# A minibinder at the helix and loops of Tse2

A phenylalanine on a short helix marks this site on the Tse2 ADP-ribosyltransferase toxin domain-containing protein from Gammaproteobacteria. Around it lie a histidine, several basic side chains and a series of loops, faced by a three-helix minibinder of 86 residues.

Target: MSQIIEELYFEKLPVDLFRHGTTTSPQMHKPRTMPPRELGEVHDLKIYKKGGIDWVDHESGGISLFNKPNLRFGNRWWKLPKGAQIPSGMRVSRDKGMNPVTGQIHYTIRPLHDMPLSSFIQKLKDFSAVAMPDFPLAQRKV

Starting binder: QSAVAEDIESRIKASDDYFENGGDVNSPEFKNILESLQDGIENAEEELRTGSPAASTPEARRRIRRLLRQLRRSLRRLRRYLRRHQ

A model of the two together, with the target as the first chain:
């Protein structure tokens, strides 16, 4: 499933962007890299072996973000604020299309180039630090 | 009321509503629902694994596990529907 890129951003996020995660994490540091085992299985990014270690294929995808939350699809949305610095070695795309029901526009956090998977995961962890809960803090407890 | 259980319930409801309204497998909404169900499973499993505050009591964990079974069934149903209409 290819996404058509409408625009790329290399330095700062152009708008507030949203990621659905858990109570404590935006879950953007765990890319799904296993090949789809069945029709309809979601896949984030392809990997390949080079020198015995996993490397990301930087053209194969990335981590999904949206321009607004959608509470029909979960209640743990995390905001990455407009102007947040994009870590070096990463790029963010605005992808073509809009969900006609929700008005959501898809964005993707992508590697800038091929790199070890572990390096990309660390950059995602670093980027996660800018994310803030877009849900009441009371829901972070029982 | 567990926020994690509410999260799962909302995803199941969205899937049920779509299916009851005769949803089209080629629509963007169908793809969003498939992704939402898979995300919901993975996020709920992570909440249980890490012992998040929303999943900290035995009662909350049991309810979340029950809802996870329903969520997995909903995902399997939508994948079967996709195979029949591919």
């Amino acid at each position: 499933m290819s996404q058509i890129i409408e625009e790329l951003y290399f330095e700062k996020l152009p708008v507030d962007l949203f990621r659905h995660g858990t109570t404590t994490s935006p879950q953007m540091h765990k890319p799904r890299t296993m090949p789809p085992r069945e029709l309809g299985e979601v896949h984030d990014l392809k990997i390949y072996k080079k020198g015995g270690i996993d490397w990301v294929d930087h053209e194969s995808g990335g981590i999904s973000l949206f321009n607004k939350p959608n509470l029909r699809f979960g209640n743990r949305w995390w905001k990455l604020p407009k102007g947040a610095q994009i870590p070096s070695g990463m790029r963010v795309s605005r992808d073509k299309g809009m969900n006609p029901v929700t008005g959501q526009i898809h964005y993707t956090i992508r590697p800038l180039h091929d790199m070890p998977l572990s390096s990309f995961i660390q950059k995602l962890k670093d980027f996660s630090a800018v994310a803030m809960p877009d849900f009441p803090l009371a829901q972070r407890k029982v | 009321q567990s926020a994690v259980a509410e999260d799962i319930e909302s995803r199941i409801k969205a899937s049920d509503d779509y299916f009851e309204n005769g949803g089209d497998v080629n629509s963007p909404e169908f793809k969003n629902i498939l992704e939402s169900l898979q995300d919901g499973i993975e996020n709920a499993e992570e909440e249980l694994r890490t012992g998040s505050p929303a999943a900290s009591t035995p009662e909350a964990r049991r309810r979340i596990r029950r809802l996870l079974r329903q969520l997995r069934r909903s995902l399997r149903r939508l994948r079967r529907y996709l195979r029949r209409h591919q």

All structures and outcomes here are computed predictions, untested by experiment. Each trial edits the template, the best design so far. Initially, binder helices 1 and 2 flank that phenylalanine, target F73, while helix 3 rests on the loop around target L39.

## Around target F73, H20 and K30

Trial 1 changes E to K at position 29, S to D at 36 and R to Q at 49. The old residues touch target V101, touch F73 and sit near the like-charged K30, respectively. The design ranks far lower, with no reliable placement on the target. Pressing a carboxylate against the F73 ring may be costly.

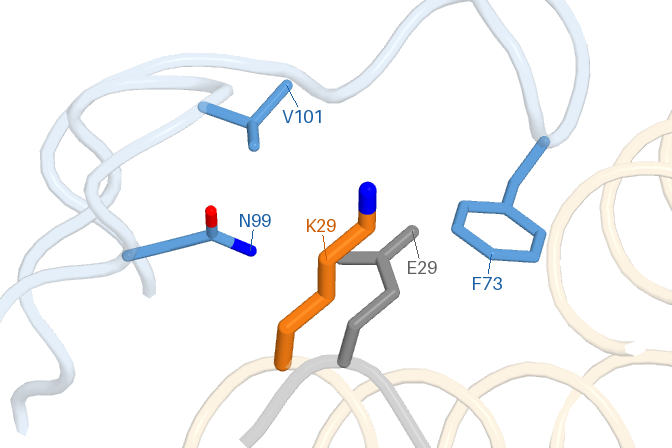
E to K at position 29 near target F73, N99 and V101, with the old side chain gray, the new one orange and target residues blue. These views use one predicted model apiece and draw its polar contacts as dashes; the text goes by what most predictions agree on, which may be fewer bonds.

Trial 2 makes D to Q at position 7, K to V at 31 and N to Y at 43. Binder D7 and N43 both hydrogen-bond to target H20 and nearby backbone; K31 has no lasting contact. The predicted loss is large, and the binding mode becomes uncertain. Longer side chains may not fit that compact polar network.

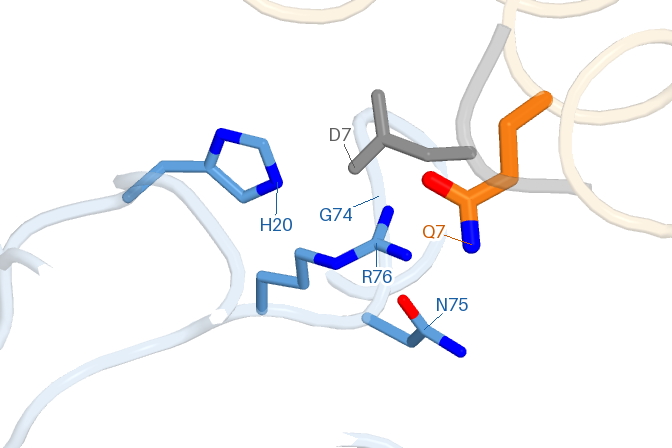
D to Q at position 7, beside target H20, G74, N75 and R76.

In trial 3, the edits are R to S at position 49, near target K30; A to S at 54, grazing T23; and L to P at 82, against L39. They are predicted to destabilize the complex greatly, leaving no dependable model. Proline, lacking a backbone NH, could disrupt the end of helix 3.

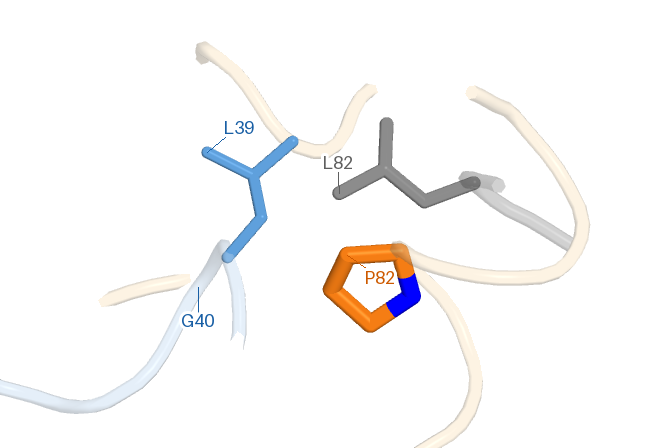
L to P at position 82, with target L39 and G40.

Trial 4 brings P to L at position 28, E to D at 46 and A to D at 54. Binder P28 and A54 only brush the target, while E46 touches target T22 and pairs with K30. This design ranks higher and becomes the template. Binder L28 now lies against target G97, M98 and N99; D46 keeps the K30 salt bridge and hydrogen-bonds to Q27; and D54 pairs with R76. Binder E29 also gains a salt bridge to target R72. Extra packing and charge pairing probably help, though no edit can be credited alone.

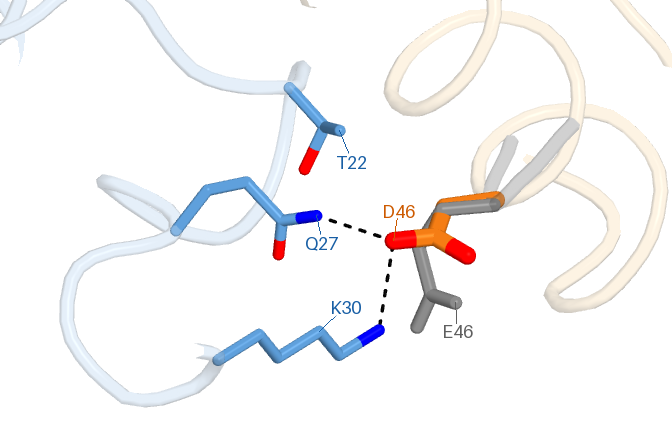
E to D at position 46, among target T22, Q27 and K30.

## Target R72 and the E38 loop

Trial 5 changes R to I at position 11, E to Q at 29 and R to Y at 79. Binder R11 packs against target F73 and bonds to its backbone, E29 pairs with R72, and R79 pairs with E38. A large predicted loss follows. Binder I11 touches only target G74, Q29 lies on F73 and T102, and Y79 on P36 and L39. Neutral side chains cannot replace the salt bridges, a likely cost.

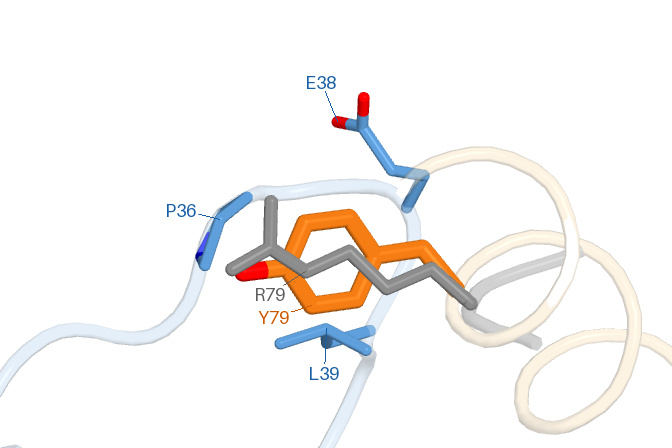
R to Y at position 79 near target P36, E38 and L39, with the old binder laid onto the new pose.

Trial 6 tries E to L at position 29 and R to D at 79, the partners of target R72 and E38, plus S to I at 36, against F73. The variant ranks far below the template. Binder L29 keeps only target V101, I36 touches H20 and F73, and D79 bonds to the G40 backbone. The lost charge pairs plausibly outweigh these contacts, even though binder D17 picks up target R72.

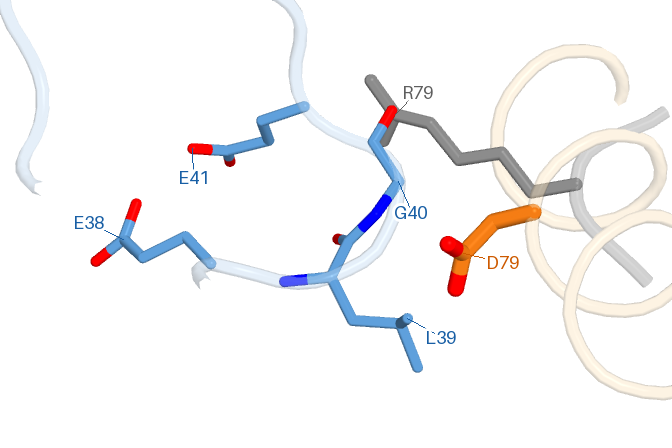
R to D at position 79, alongside target E38, L39, G40 and E41.

Trial 7 makes A to D at position 3, whose backbone bonds to target N75; A to W at 14, against R72 and F73; and E to H at 42, paired with R32. The result is a predicted loss. Binder D3 and W14 keep the same partners, but H42 only grazes target R32. That missing salt bridge may matter, and the bulky tryptophan may explain why binder S10 and R11 lose contacts nearby.

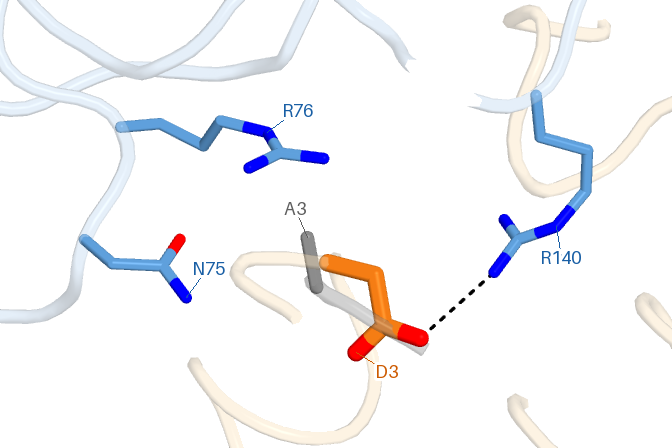
A to D at position 3, near target N75, R76 and R140.

## The threonine loop and target V42

In trial 8, the edits are E to N at position 6, skimming target N75; I to F at 33, against F73; and E to T at 47, which touches T22 and hydrogen-bonds to T23. The design ranks far lower and finds no settled position. Threonine may be too short for those bonds, or the new ring may crowd target F73.

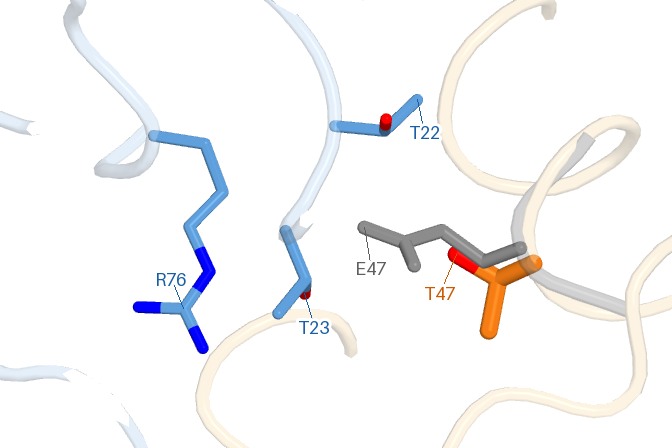
E to T at position 47 near target T22, T23 and R76, with the variant laid onto the template's pose.

Trial 9 combines Q to K at position 38, D to Q at 54 and R to F at 79. Binder Q38 bonds to the target V42 backbone, while D54 and R79 pair with R76 and E38. The combination is predicted to destabilize the complex severely, and no convincing arrangement emerges. Neutralizing both charged partners is a plausible cause.

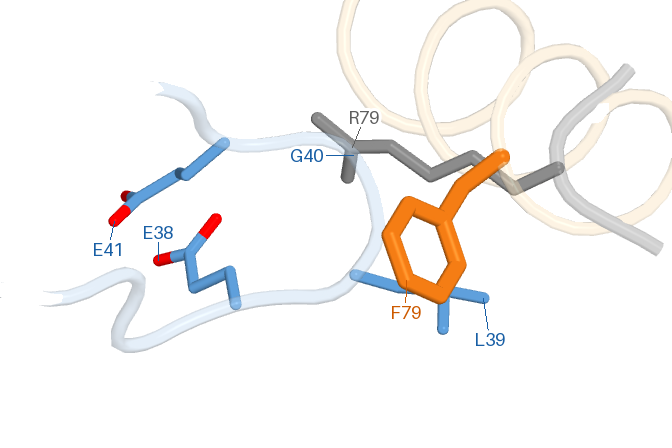
R to F at position 79, facing target E38, L39, G40 and E41.

Trial 10 changes L to S at position 34, at the fringe of target G40 and V42; E to R at 47, on T22 and T23; and L to E at 82, on L39. The predicted loss is large, with the docking unresolved. Arginine near target R76 could be repelled, and glutamate is a poor partner for a leucine.

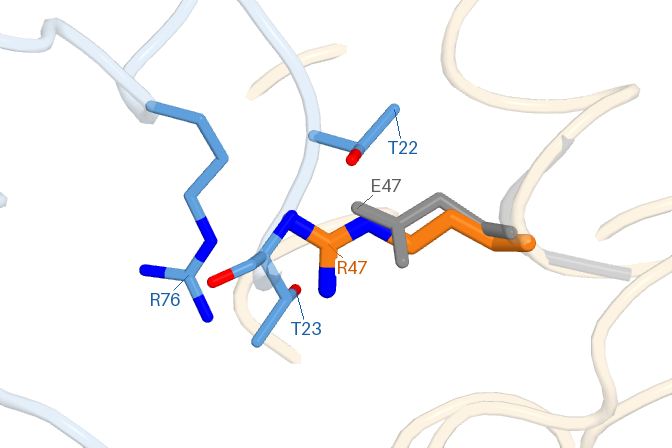
E to R at position 47 near target T22, T23 and R76, with the variant laid onto the template's pose.

Trial 11 makes R to D at position 11, against target F73; E to D at 35, which reaches R32, V42 and S64; and S to R at 52, just touching T23. It ranks far lower, without a trustworthy complex. Aspartate may lack the reach needed at either 11 or 35.

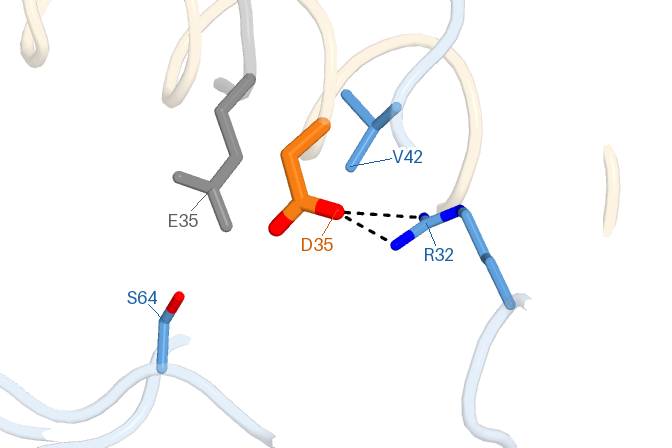
E to D at position 35, among target R32, V42 and S64.

## The target helix and the N99 loop

Trial 12 introduces V to A at position 4, S to N at 10 and F to E at 19. Binder V4 grazes target T23, S10 touches R72 and bonds to the L71 and G74 backbone, and F19 makes no consistent contact. The result is a predicted gain, and all three edits enter the template. Binder N10 packs against target F73 and G74, A4 brushes R76, and E19 stays off the interface. Binder D7 trades packing on target N75 for R76 and hydrogen-bonds to H20. Helix 1 may be better seated, but with other bonds lost, the contacts do not fully explain the gain.

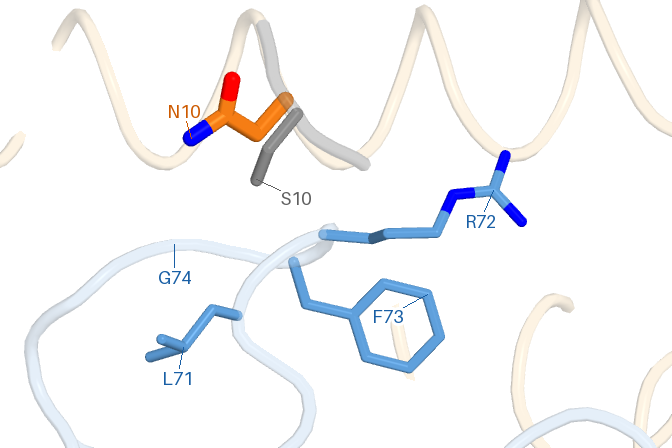
S to N at position 10, beside target L71, R72, F73 and G74.

Trial 13 changes R to F at position 11, which meets target H20 and F73; E to H at 29, which meets R72, N99 and V101; and E to I at 35, which meets R32 and V42. The design ranks lower. Binder F11 packs against target H20 and F73, H29 keeps N99 and V101, and I35 keeps V42. The H20 hydrogen bond from position 11 and both arginine salt bridges vanish, suggesting that packing cannot replace them.

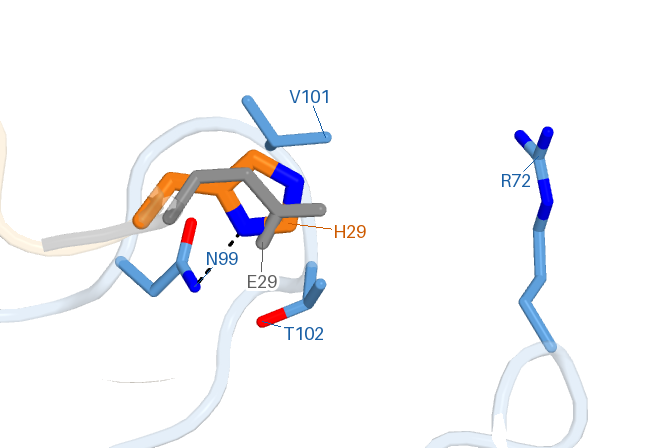
E to H at position 29, with target R72, N99, V101 and T102.

Trial 14 makes L to E at position 28, against target G97 to N99; N to E at 32, against F66 and F73; and E to D at 47, now touching T22 and paired with R76. These are predicted to destabilize the complex. Binder E28 merely skims target K96, E32 bonds to N99 in place of the aromatic contacts, and D47 retains R76. Lost packing is a likely cost, although binder E42 also loses its salt bridge to target R32.

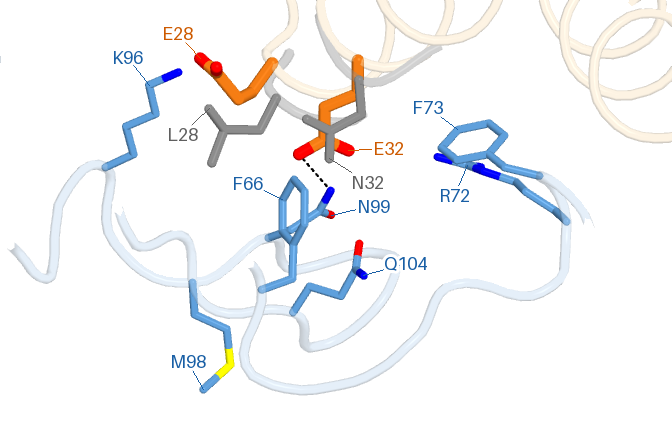
N to E at position 32 and L to E at 28, near target F66, F73, K96, M98 and N99.

## Around target R32 and R76

In trial 15, the edits are E to T at position 42, paired with target R32; N to Y at 43, on T22 and Q27; and E to K at 47, paired with R76. The variant ranks far lower and cannot be placed with confidence. Removing acids opposite arginines probably hurts, and tyrosine may again be too bulky.

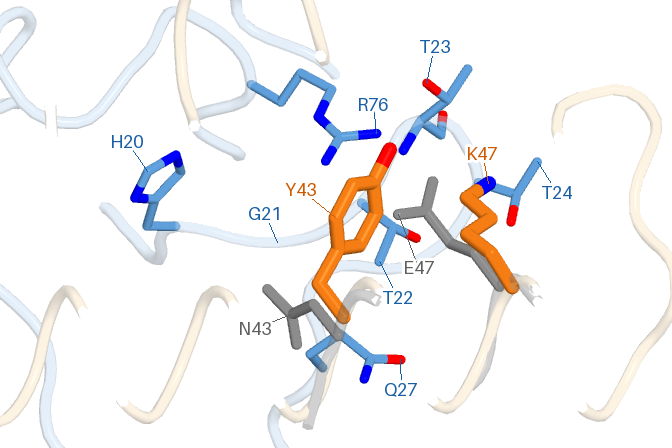
N to Y at position 43 and E to K at 47 near target H20, T22, Q27 and R76, with the variant laid onto the template's pose.

Trial 16 tries A to E at position 4, brushing target R76; L to T at 28, against the M98 loop; and E to R at 35, paired with R32 but near D44. A large predicted loss results, with no clear binding mode. Facing target R32 with another arginine may outweigh any attraction to D44, and threonine offers less packing surface than leucine.

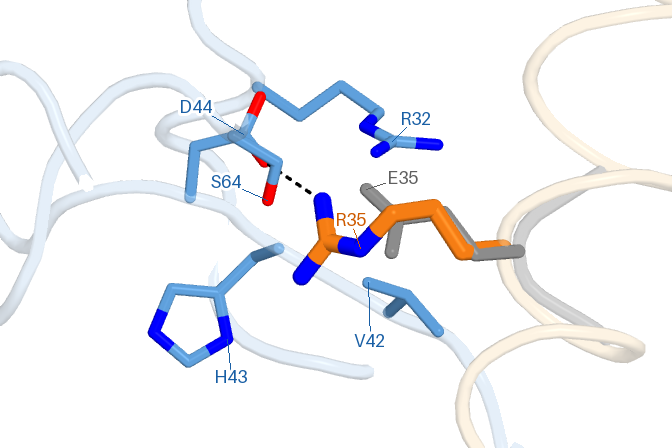
E to R at position 35, near target R32, V42, D44 and S64.

Trial 17 changes D to S at position 7, bonded to target H20 and R76; A to R at 14, against F73; and L to V at 82, against L39. The design ranks far below the template. Binder S7 bonds to the target F73 backbone instead, V82 keeps L39, and R14 sits near R72, which loses its salt bridge to binder E29. Poorer charge matching seems the likeliest reason.

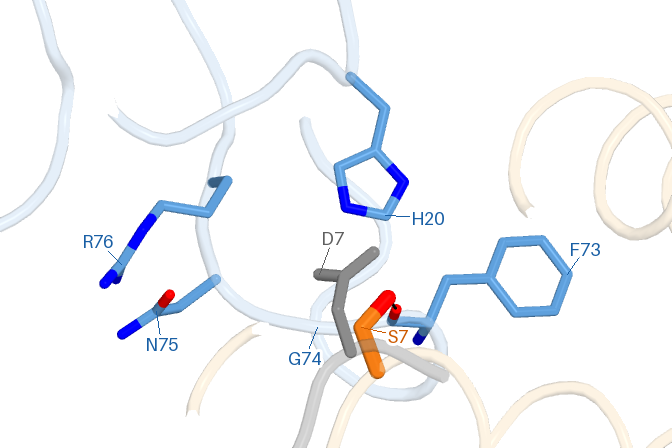
D to S at position 7, among target H20, F73, N75 and R76.

Trial 18 makes L to E at position 34, against target G40; Q to K at 38, bonded to the G40 and V42 backbone; and E to K at 47, paired with R76. The predicted loss is large, and the binder has no well-defined seat. Lysine cannot accept hydrogen bonds as glutamine can, and at 47 it would probably repel target R76.

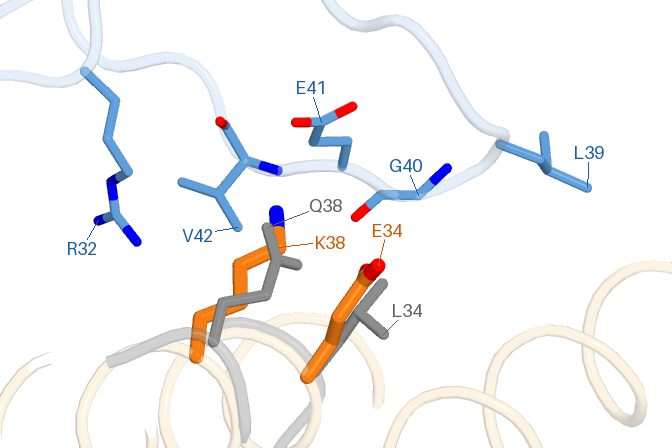
Q to K at position 38 and L to E at 34 near target R32, G40, E41 and V42, with the variant laid onto the template's pose.

## What the site asks of a binder

The best design comes from trial 12 and carries the edits of trial 4. It ranks far higher than the start, with a confidently predicted interface.

Final binder: QSAAAEDIENRIKASDDYEENGGDVNSLEFKNILESLQDGIENAEDELRTGSPDASTPEARRRIRRLLRQLRRSLRRLRRYLRRHQ

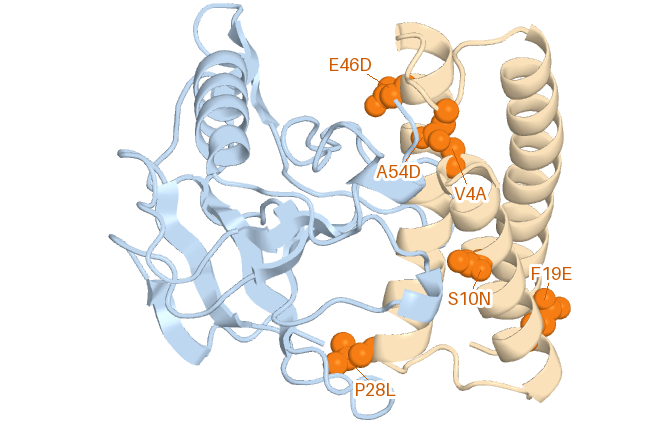
The whole final complex, with the target pale blue, the binder pale orange and side chains that differ from the start as orange spheres.

Since edits always come in groups, preferences at single positions remain inferences. The predictions favor surrounding target F73 with binder N10, R11, A14, N32, I33 and S36, mostly modest, uncharged side chains. They favor leucine at binder 28 for the target M98 loop and at 82 for L39, and amides at 38 and 43 for hydrogen bonds to the V42 loop and Q27.

Around that packing, they favor matched charges: acids at binder 7, 47 and 54 for target R76, at 29 for R72, at 35, 39 and 42 for R32, and at 46 for K30, with arginine at 79 for E38. They disfavor trading these pairs for packing, placing positive charge opposite the target's arginines, adding acids at packing positions, and putting large rings or proline into the contacting helices.